The target is a histidine kinase from Stappia sp., possibly a single domain of it: MRNAFLVLALSIGFPTGSTAFAMDADQRSASGTAQLSAGEIERRRTKLRTQSAGASASRLRADVIELAKLAKAHVADVGPSQAVRDFADREWTRLANGLHLWGVTMTGESWFDMGHPELVGTNASAMSDIEGRYWARLARESAEGTGKAVFSLVFPHPRTRQSATGYHTCFLMPDRIRILCAGAFEDKNG

The starting binder is a nanobody, numbered sequentially along its chain: QVQLQESGGGLVQPGGSLRLSCAASGDTFSSYDVGWYRQAPGHQRELVAVKKTDGSTEYTESVKGRFTISRDNARKMVYLQMNSLKPEDTAVYYCNAEFITPRDDYVIPILYWGQGTQVTVSS

This is the structural model for those sequences.
């Protein structure tokens, strides 16, 4: 019942030489679009976890983009299999303001979902919000243009049943198969 | 996951009745809140009725006393009995299944939809 616990017998025998292979955000920071180090990912993720409740729509949009960037960088750092295991950890699941991660493939299969791990391996292409927006199809728009999709969705609020607007940012992953998304929704009870 | 298919819509005169059916496929049907939404042209989709996993039922005010939702978990069916139909009940009716995972963190429900069935109430 506690946290999702896909934790695992993975720590044994894992590489000790990871620091030698880290793609270094320092080498790329001069461009302003630097590859992030593991330590910088952790620091910025912690900031998202400790932010004040009751965020405005503009703050939520910015935080969703930030979370998506951090998650993408983490996948680049440790690879998709390890990153998915890490995303189930409380370090990634206990973020402020309803921030969460999810992912579908280009064919609409769920490969990761922070709130709904039971969806993994199912096809989400027919799933939509209240307004008929198919969110897996919207995520696939990340394969067009810049490799990023930004959109909003409307779902019933779990506590009030009233409509709640959610903000999402998705990136196409380097394998061009997986799409990694972050989301958050407005919650007036902050 | 769940797939939903509605049936039973049609044209009916005011005061008439229809029974909508929704066949679900997939495992764990009994773990979903199930219900009906409707959408008239130019309007947003609205809740009509929901039958929750704990057995409780909710209806939108405009259909109370006229509509009855029921579910059969063994057959994976959801039904909407619509009596005393009025022209304002004219809409596409969508079967809906909602999965809410209880967690420490705040989680948006996953919504599954059928393709819809048209109900038209006209003289």
């Amino acid at each position: 019942m506690r946290n999702a616990f896909l934790v695992l017998a993975l720590s044994i025998g894992f590489p000790t030489g990871s620091t030698a292979f880290a793609m270094d955000a320092d080498q790329r920071s001069a461009s302003g679009t630097a590859q992030l180090s593991a330590g910088e990912i952790e620091r910025r993720r912690t900031k998202l976890r400790t932010q004040s409740a009751g965020a405005s729509a503009s703050r939520l949009r910015a935080d969703v983009i930030e979370l998506a960037k951090l998650a993408k960088a983490h996948v680049a750092d440790v690879g998709p299999s390890q990153a998915v295991r890490d995303f189930a950890d409380r370090e990634w699941t206990r973020l402020a303001n309803g921030l969460h991660l999810w992912g579908v493939t280009m064919t609409g299969e769920s490969w990761f979902d922070m709130g709904h791990p039971e969806l993994v391996g199912t096809n989400a292409s027919a799933m939509s919000d209240i307004e008929g927006r198919y969110w897996a199809r919207l995520a696939r728009e990340s394969a067009e243009g810049t490799g990023k999709a930004v959109f909003s969705l409307v779902f019933p609020h779990p506590r009030t049943r009233q409509s709640a607007t959610g903000y999402h940012t998705c990136f196409l992953m380097p394998d061009r198969i997986r799409i990694l998304c972050a989301g958050a929704f407005e919650d007036k009870n902050g | 996951q769940v797939q939903l298919q509605e049936s039973g819509g049609g044209l009916v005169q005011p005061g008439g009745s229809l029974r909508l059916s929704c066949a679900a496929s997939g495992d764990t049907f009994s773990s979903y809140d199930v219900g009906w939404y409707r959408q008239a042209p130019g309007h947003q989709r609205e809740l009509v009725a929901v039958k929750k996993t704990d057995g409780s039922t909710e209806y939108t005010e405009s259909v109370k006393g006229r509509f009855t939702i029921s579910r059969d978990n063994a057959r994976k069916m959801v039904y909407l009995q619509m009596n005393s139909l009025k022209p304002e009940d004219t809409a596409v009716y969508y079967c809906n299944a909602e999965f809410i995972t209880p967690r420490d963190d705040y989680v948006i429900p996953i919504l599954y939809w059928g393709q819809g069935t048209q109900v038209t109430v006209s003289s």

Nothing here rests on measurement; every structure and every effect is predicted.

Introduced into the binder, the CDR3 substitution Y112A gives a predicted affinity that is compromised. The nanobody cannot be placed reliably on the target with either residue, so there are no contacts to explain the loss. Cutting a tyrosine back to a methyl group may remove useful packing surface, but that is only an inference. The starting design remains the current lead.

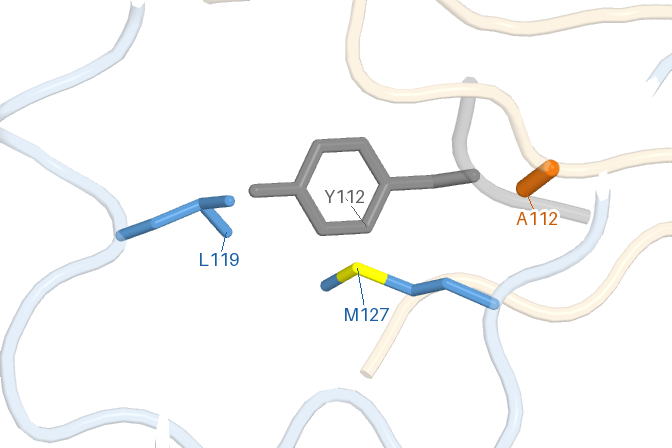
Y112A is shown with target L119 and M127, with the old side chain in gray, the new one in orange and target residues in blue. Each close-up shows one of several predicted models, with close polar atoms joined by dashes; only those that persist from model to model count as bonds in the text.

Predicted binding after T101S, also in CDR3, is better than that of the current lead. With threonine the binder has no well-defined placement. With serine it does, and S101 rests against G115 in a target loop, forming a hydrogen bond to its backbone. Both side chains carry a hydroxyl, so a plausible reading is that dropping threonine's methyl branch lets that group approach the backbone more easily. T101S is carried forward.

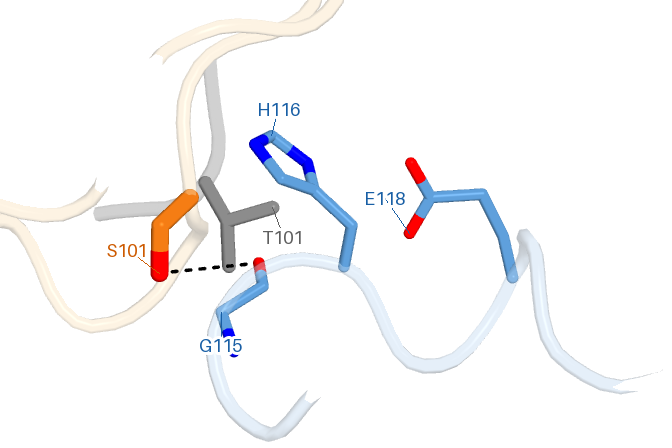
T101S is shown with target G115, H116 and E118.

What is modeled next is I108P in CDR3, and it appears to enhance binding greatly. Proline keeps what isoleucine had: a backbone hydrogen bond to target H116 and packing against the target's strand residues F155 and F185. The gains lie nearby, where binder D105 forms a salt bridge with target R159 and binder Y106 settles against target G98. Proline restricts the backbone while still offering a nonpolar surface, so it may hold the loop in a shape that helps its neighbors engage. This design becomes the current lead.

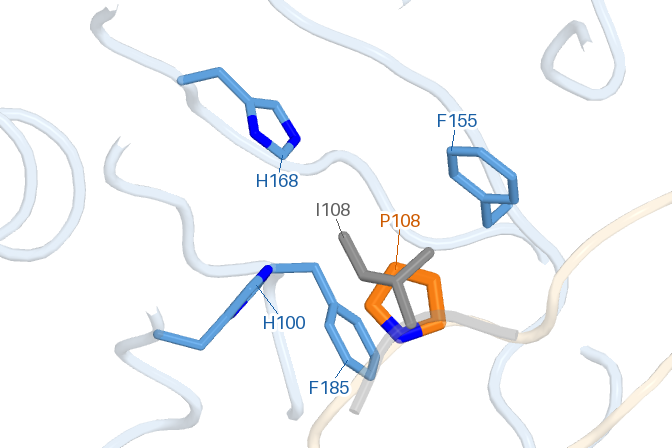
I108P is shown with target H100, F155, H168 and F185.

Once D104P is introduced into CDR3, the nanobody is predicted to be neither a tighter nor a weaker binder. Neither residue makes a lasting contact with the target. Binder S101 gains packing on target H116, while binder Q44, R103 and D105 lose their respective contacts with target E131, P117 and R159. These shifts have no clear net effect, and the substitution is not kept.

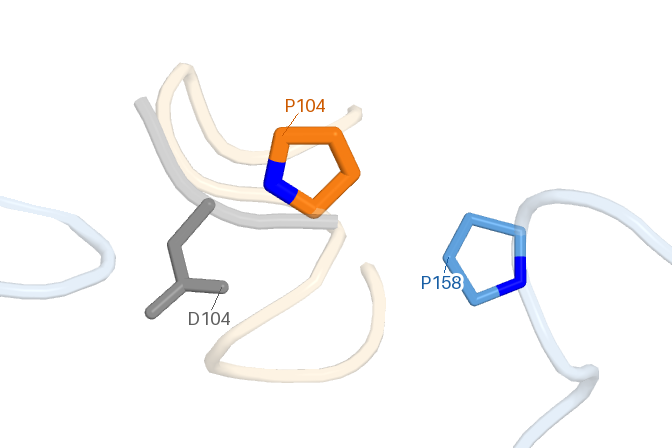
D104P is shown near target P158, with the old binder laid onto the new pose.

In CDR2, E58D gives a computed affinity that is conserved. The glutamate only grazes target R161, and the shorter aspartate has no consistent partner. So marginal a contact probably contributes little, and the current lead keeps E58.

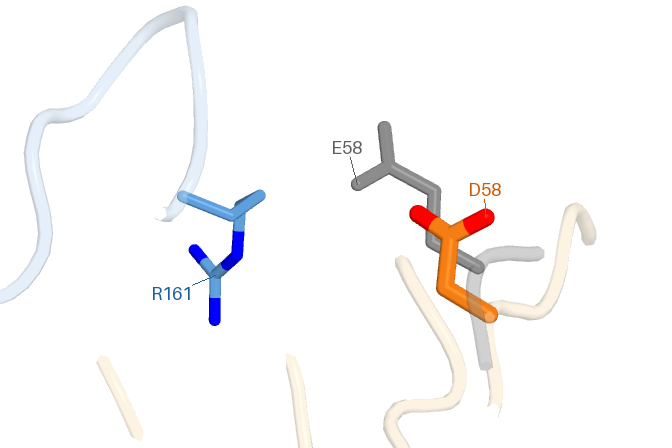
E58D is shown with target R161.

Modeled binding after F99N is on par with that of the current lead. The phenylalanine, in CDR3, lies against target E118, whereas asparagine forms a hydrogen bond to it. Elsewhere, binder I110 gains packing on target W135, and binder R103 loses it on target P117. A polar contact seems able to stand in for the ring beside this acidic loop residue, but it offers no advantage, and F99 stays.

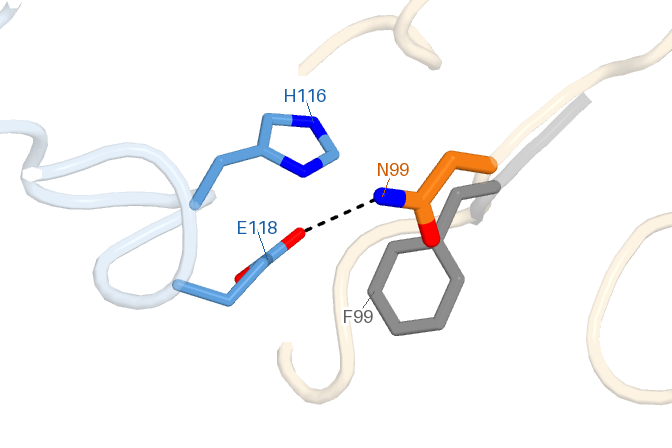
F99N is shown with target H116 and E118.

The next step models P108F, which appears to impair binding severely. Phenylalanine retains the backbone hydrogen bond to target H116 and the packing against target F155 and F185, and only the contact of binder R103 with target P117 disappears. The contacts therefore do not account for so large a drop. Since proline outperforms both isoleucine and phenylalanine with the same partners, its compactness or its restraint on the backbone is probably what counts. P108 is retained.

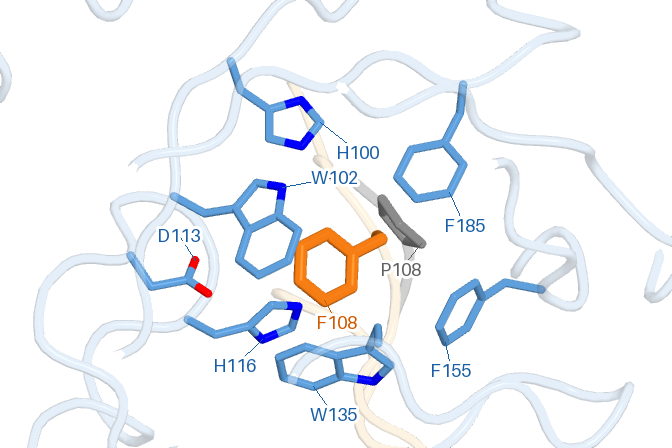
P108F is shown among target residues including H100, H116, W135, F155 and F185.

With V107L in CDR3, the binder is expected to hold the target about as tightly as before. Valine touches both target H100, on a strand, and G115, in a loop. Leucine keeps only the H100 contact, and the neighboring binder Y106 loses its packing on target G98. The site seems to tolerate a somewhat larger aliphatic side chain without rewarding it, so the current lead is unchanged.

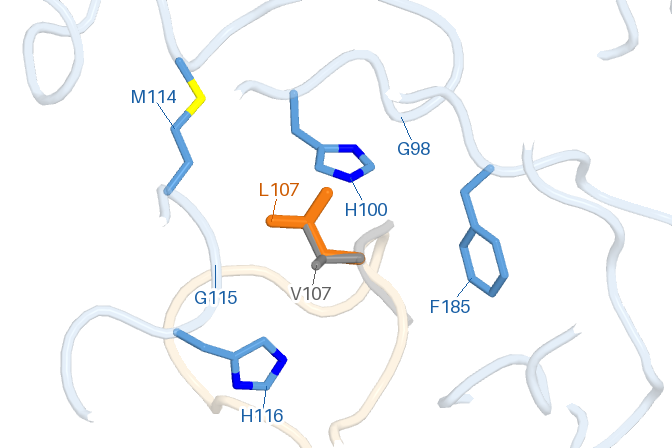
V107L is shown with target G98, H100, M114, G115, H116 and F185.

Placed in CDR3, L111F gives a predicted affinity that is badly compromised. Leucine nestles against target D129, F155 and P156, but with phenylalanine the binder no longer has a dependable docked position. Both side chains are hydrophobic, which points to shape as the likely problem: a broad, rigid ring may not fit where the branched leucine does. The substitution is discarded.

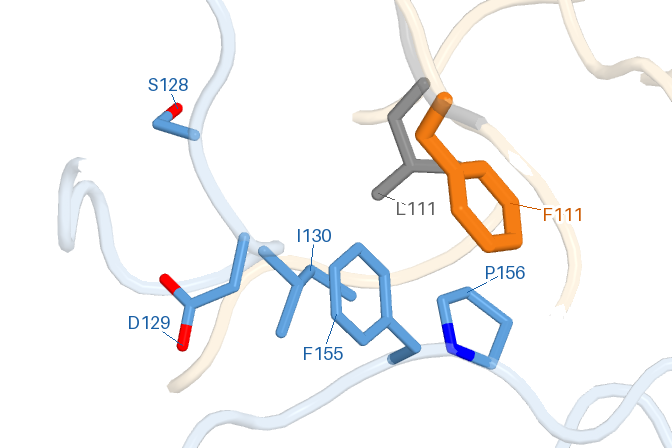
L111F is shown with target S128, D129, I130, F155 and P156.

Computed binding after I100L is better than that of the current lead. Isoleucine at this CDR3 position only brushes target H116, P158 and R161, while leucine packs against the loop residue P158. The two are isomers, so the difference is one of geometry. Moving the branch one carbon away from the backbone may let the side chain meet the proline ring more fully. I100L joins the current lead.

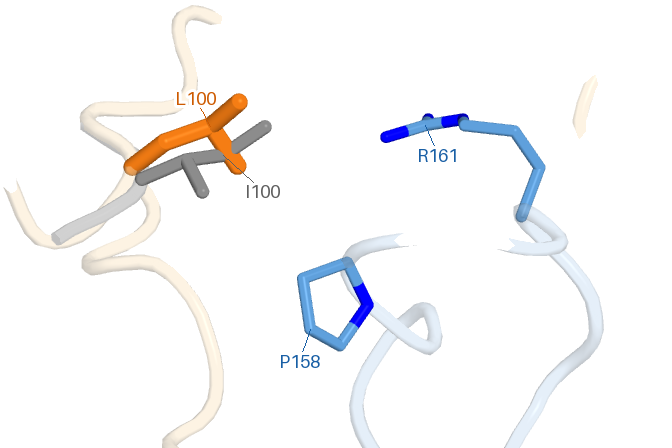
I100L is shown with target P158 and R161.

D104P is now modeled in the lead that carries L100, and it appears to impair binding. The aspartate makes only glancing contact with target T93, whereas proline lies against target P158. Binder Q44 gains packing on target E131, but binder S101 and Y106 lose theirs on target G115 and G98. Because binder L100 also uses P158, the new proline may crowd that spot and shift the loop, which could explain why the same substitution is neutral in the earlier step. D104 stays.

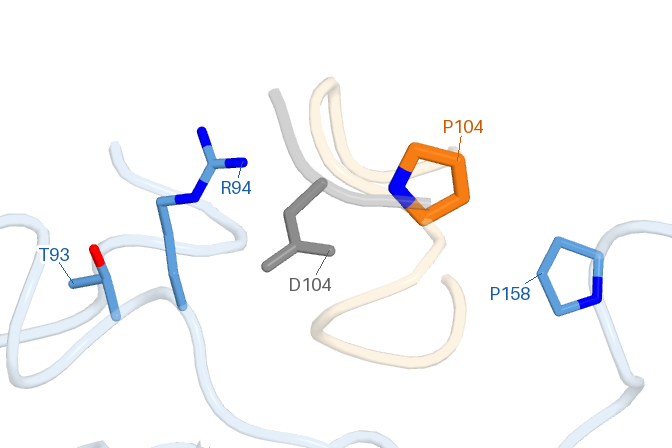
D104P is shown with target T93, R94 and P158.

Once T28G is introduced into CDR1, predicted binding becomes neither tighter nor weaker. Neither threonine nor glycine engages the target in any sustained way. Binder V107 loses its packing on target H100 without evident cost, and the substitution is not carried forward.

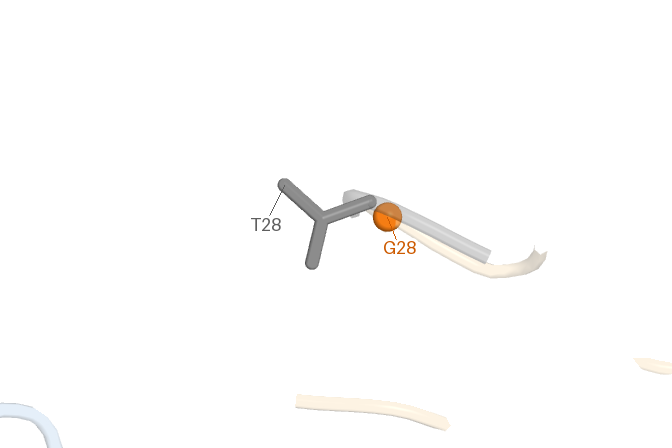
T28G is shown with no target residue close enough to be drawn.

Introduced near the start of CDR3, E98Y gives a modeled affinity that is reduced. Glutamate forms a salt bridge with R161 on a target strand. Tyrosine instead hydrogen-bonds to that arginine and packs against it and target P156. In the binder's framework, Q44 gains packing on target E131, and R45 both touches target I130 and hydrogen-bonds to its backbone, while binder L111 loses contact with I130. The new contacts apparently do not repay the loss of the charge pair and the leucine packing, so E98 is kept.

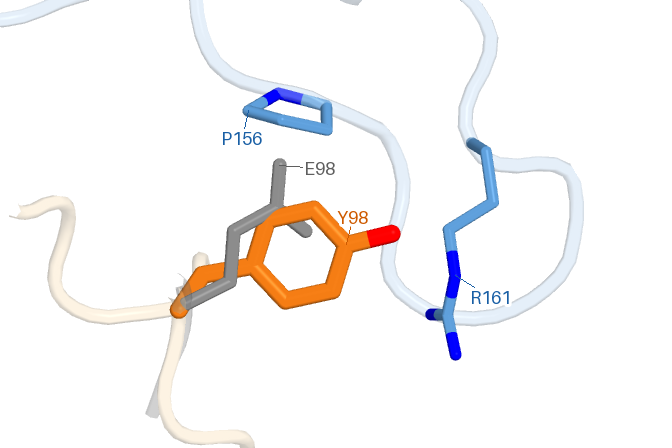
E98Y is shown with target P156 and R161.

Binding after S101P is predicted to be worse than that of the current lead. Proline leans on target H116 but gives up serine's hydrogen bond and packing at target G115, and binder K52 in CDR2 loses contact with target R161. The missing hydroxyl is a likely cause, although proline's backbone restraint could also contribute. The lead keeps S101.

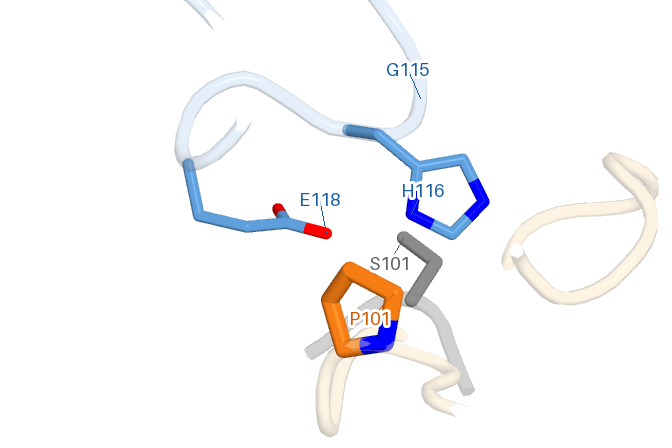
S101P is shown with target G115, H116 and E118.

What is modeled in this step is S101A, and it appears to weaken binding. Alanine cannot form the side-chain hydrogen bond and only skims target G115 and H116, while binder Y106 loses its packing on target G98. Taken with threonine and proline, this suggests that the position needs both a hydroxyl and a small, unbranched shape. The substitution is not kept.

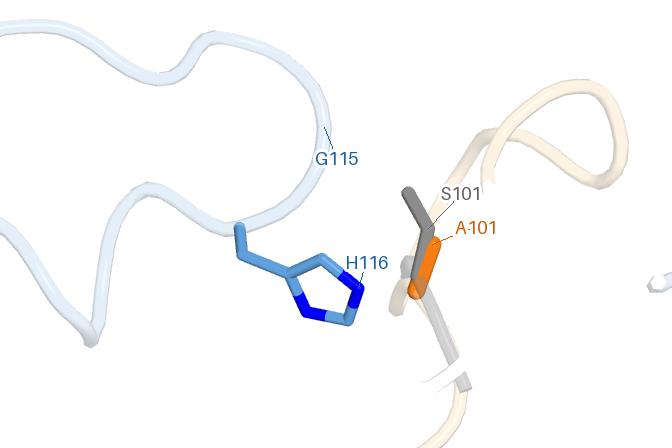
S101A is shown with target G115 and H116.

The best design overall carries I100L, T101S and I108P. It is predicted to bind far better than the starting nanobody, and its interface is modeled with confidence.

Its sequence is: QVQLQESGGGLVQPGGSLRLSCAASGDTFSSYDVGWYRQAPGHQRELVAVKKTDGSTEYTESVKGRFTISRDNARKMVYLQMNSLKPEDTAVYYCNAEFLSPRDDYVPPILYWGQGTQVTVSS

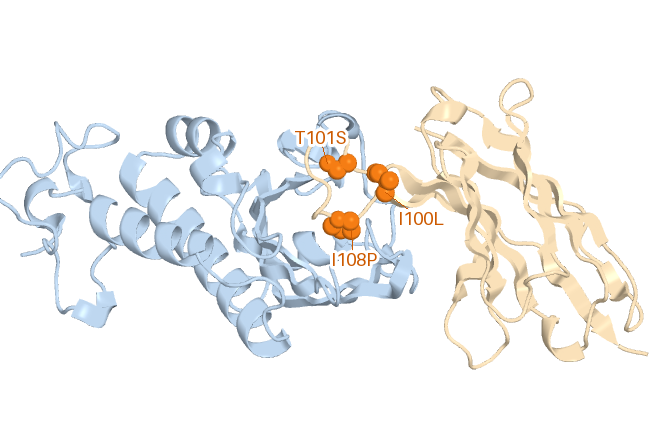
The whole final complex is shown with the target in pale blue, the binder in pale orange and the side chains changed by I100L, T101S and I108P as orange spheres.

The predictions favor a binder that meets this target mainly through CDR3, with nonpolar side chains of closely matched shape. They prefer proline at 108 against target F155 and F185, leucine at 111 against target D129, I130, F155 and P156, and leucine at 100 against target P158. Among polar contacts, they favor serine at 101 for the backbone of target G115 and glutamate at 98 opposite target R161.

Other contacts surround these in the final model. Binder D105 pairs with target R159, binder I110 lies on target H116 and L119, and binder Y112 lies on target M127, while framework Y37 and W113 meet target I130. Binder positions 28, 58, 99 and 107 tolerate the substitutions tried without benefiting from them.

The predictions argue against phenylalanine at 108 or 111 above all. They also disfavor tyrosine at 98, alanine at 112, threonine, proline or alanine at 101, and proline at 104 once L100 is present. At this site they reward close fit and well-placed polar groups over added aromatic bulk.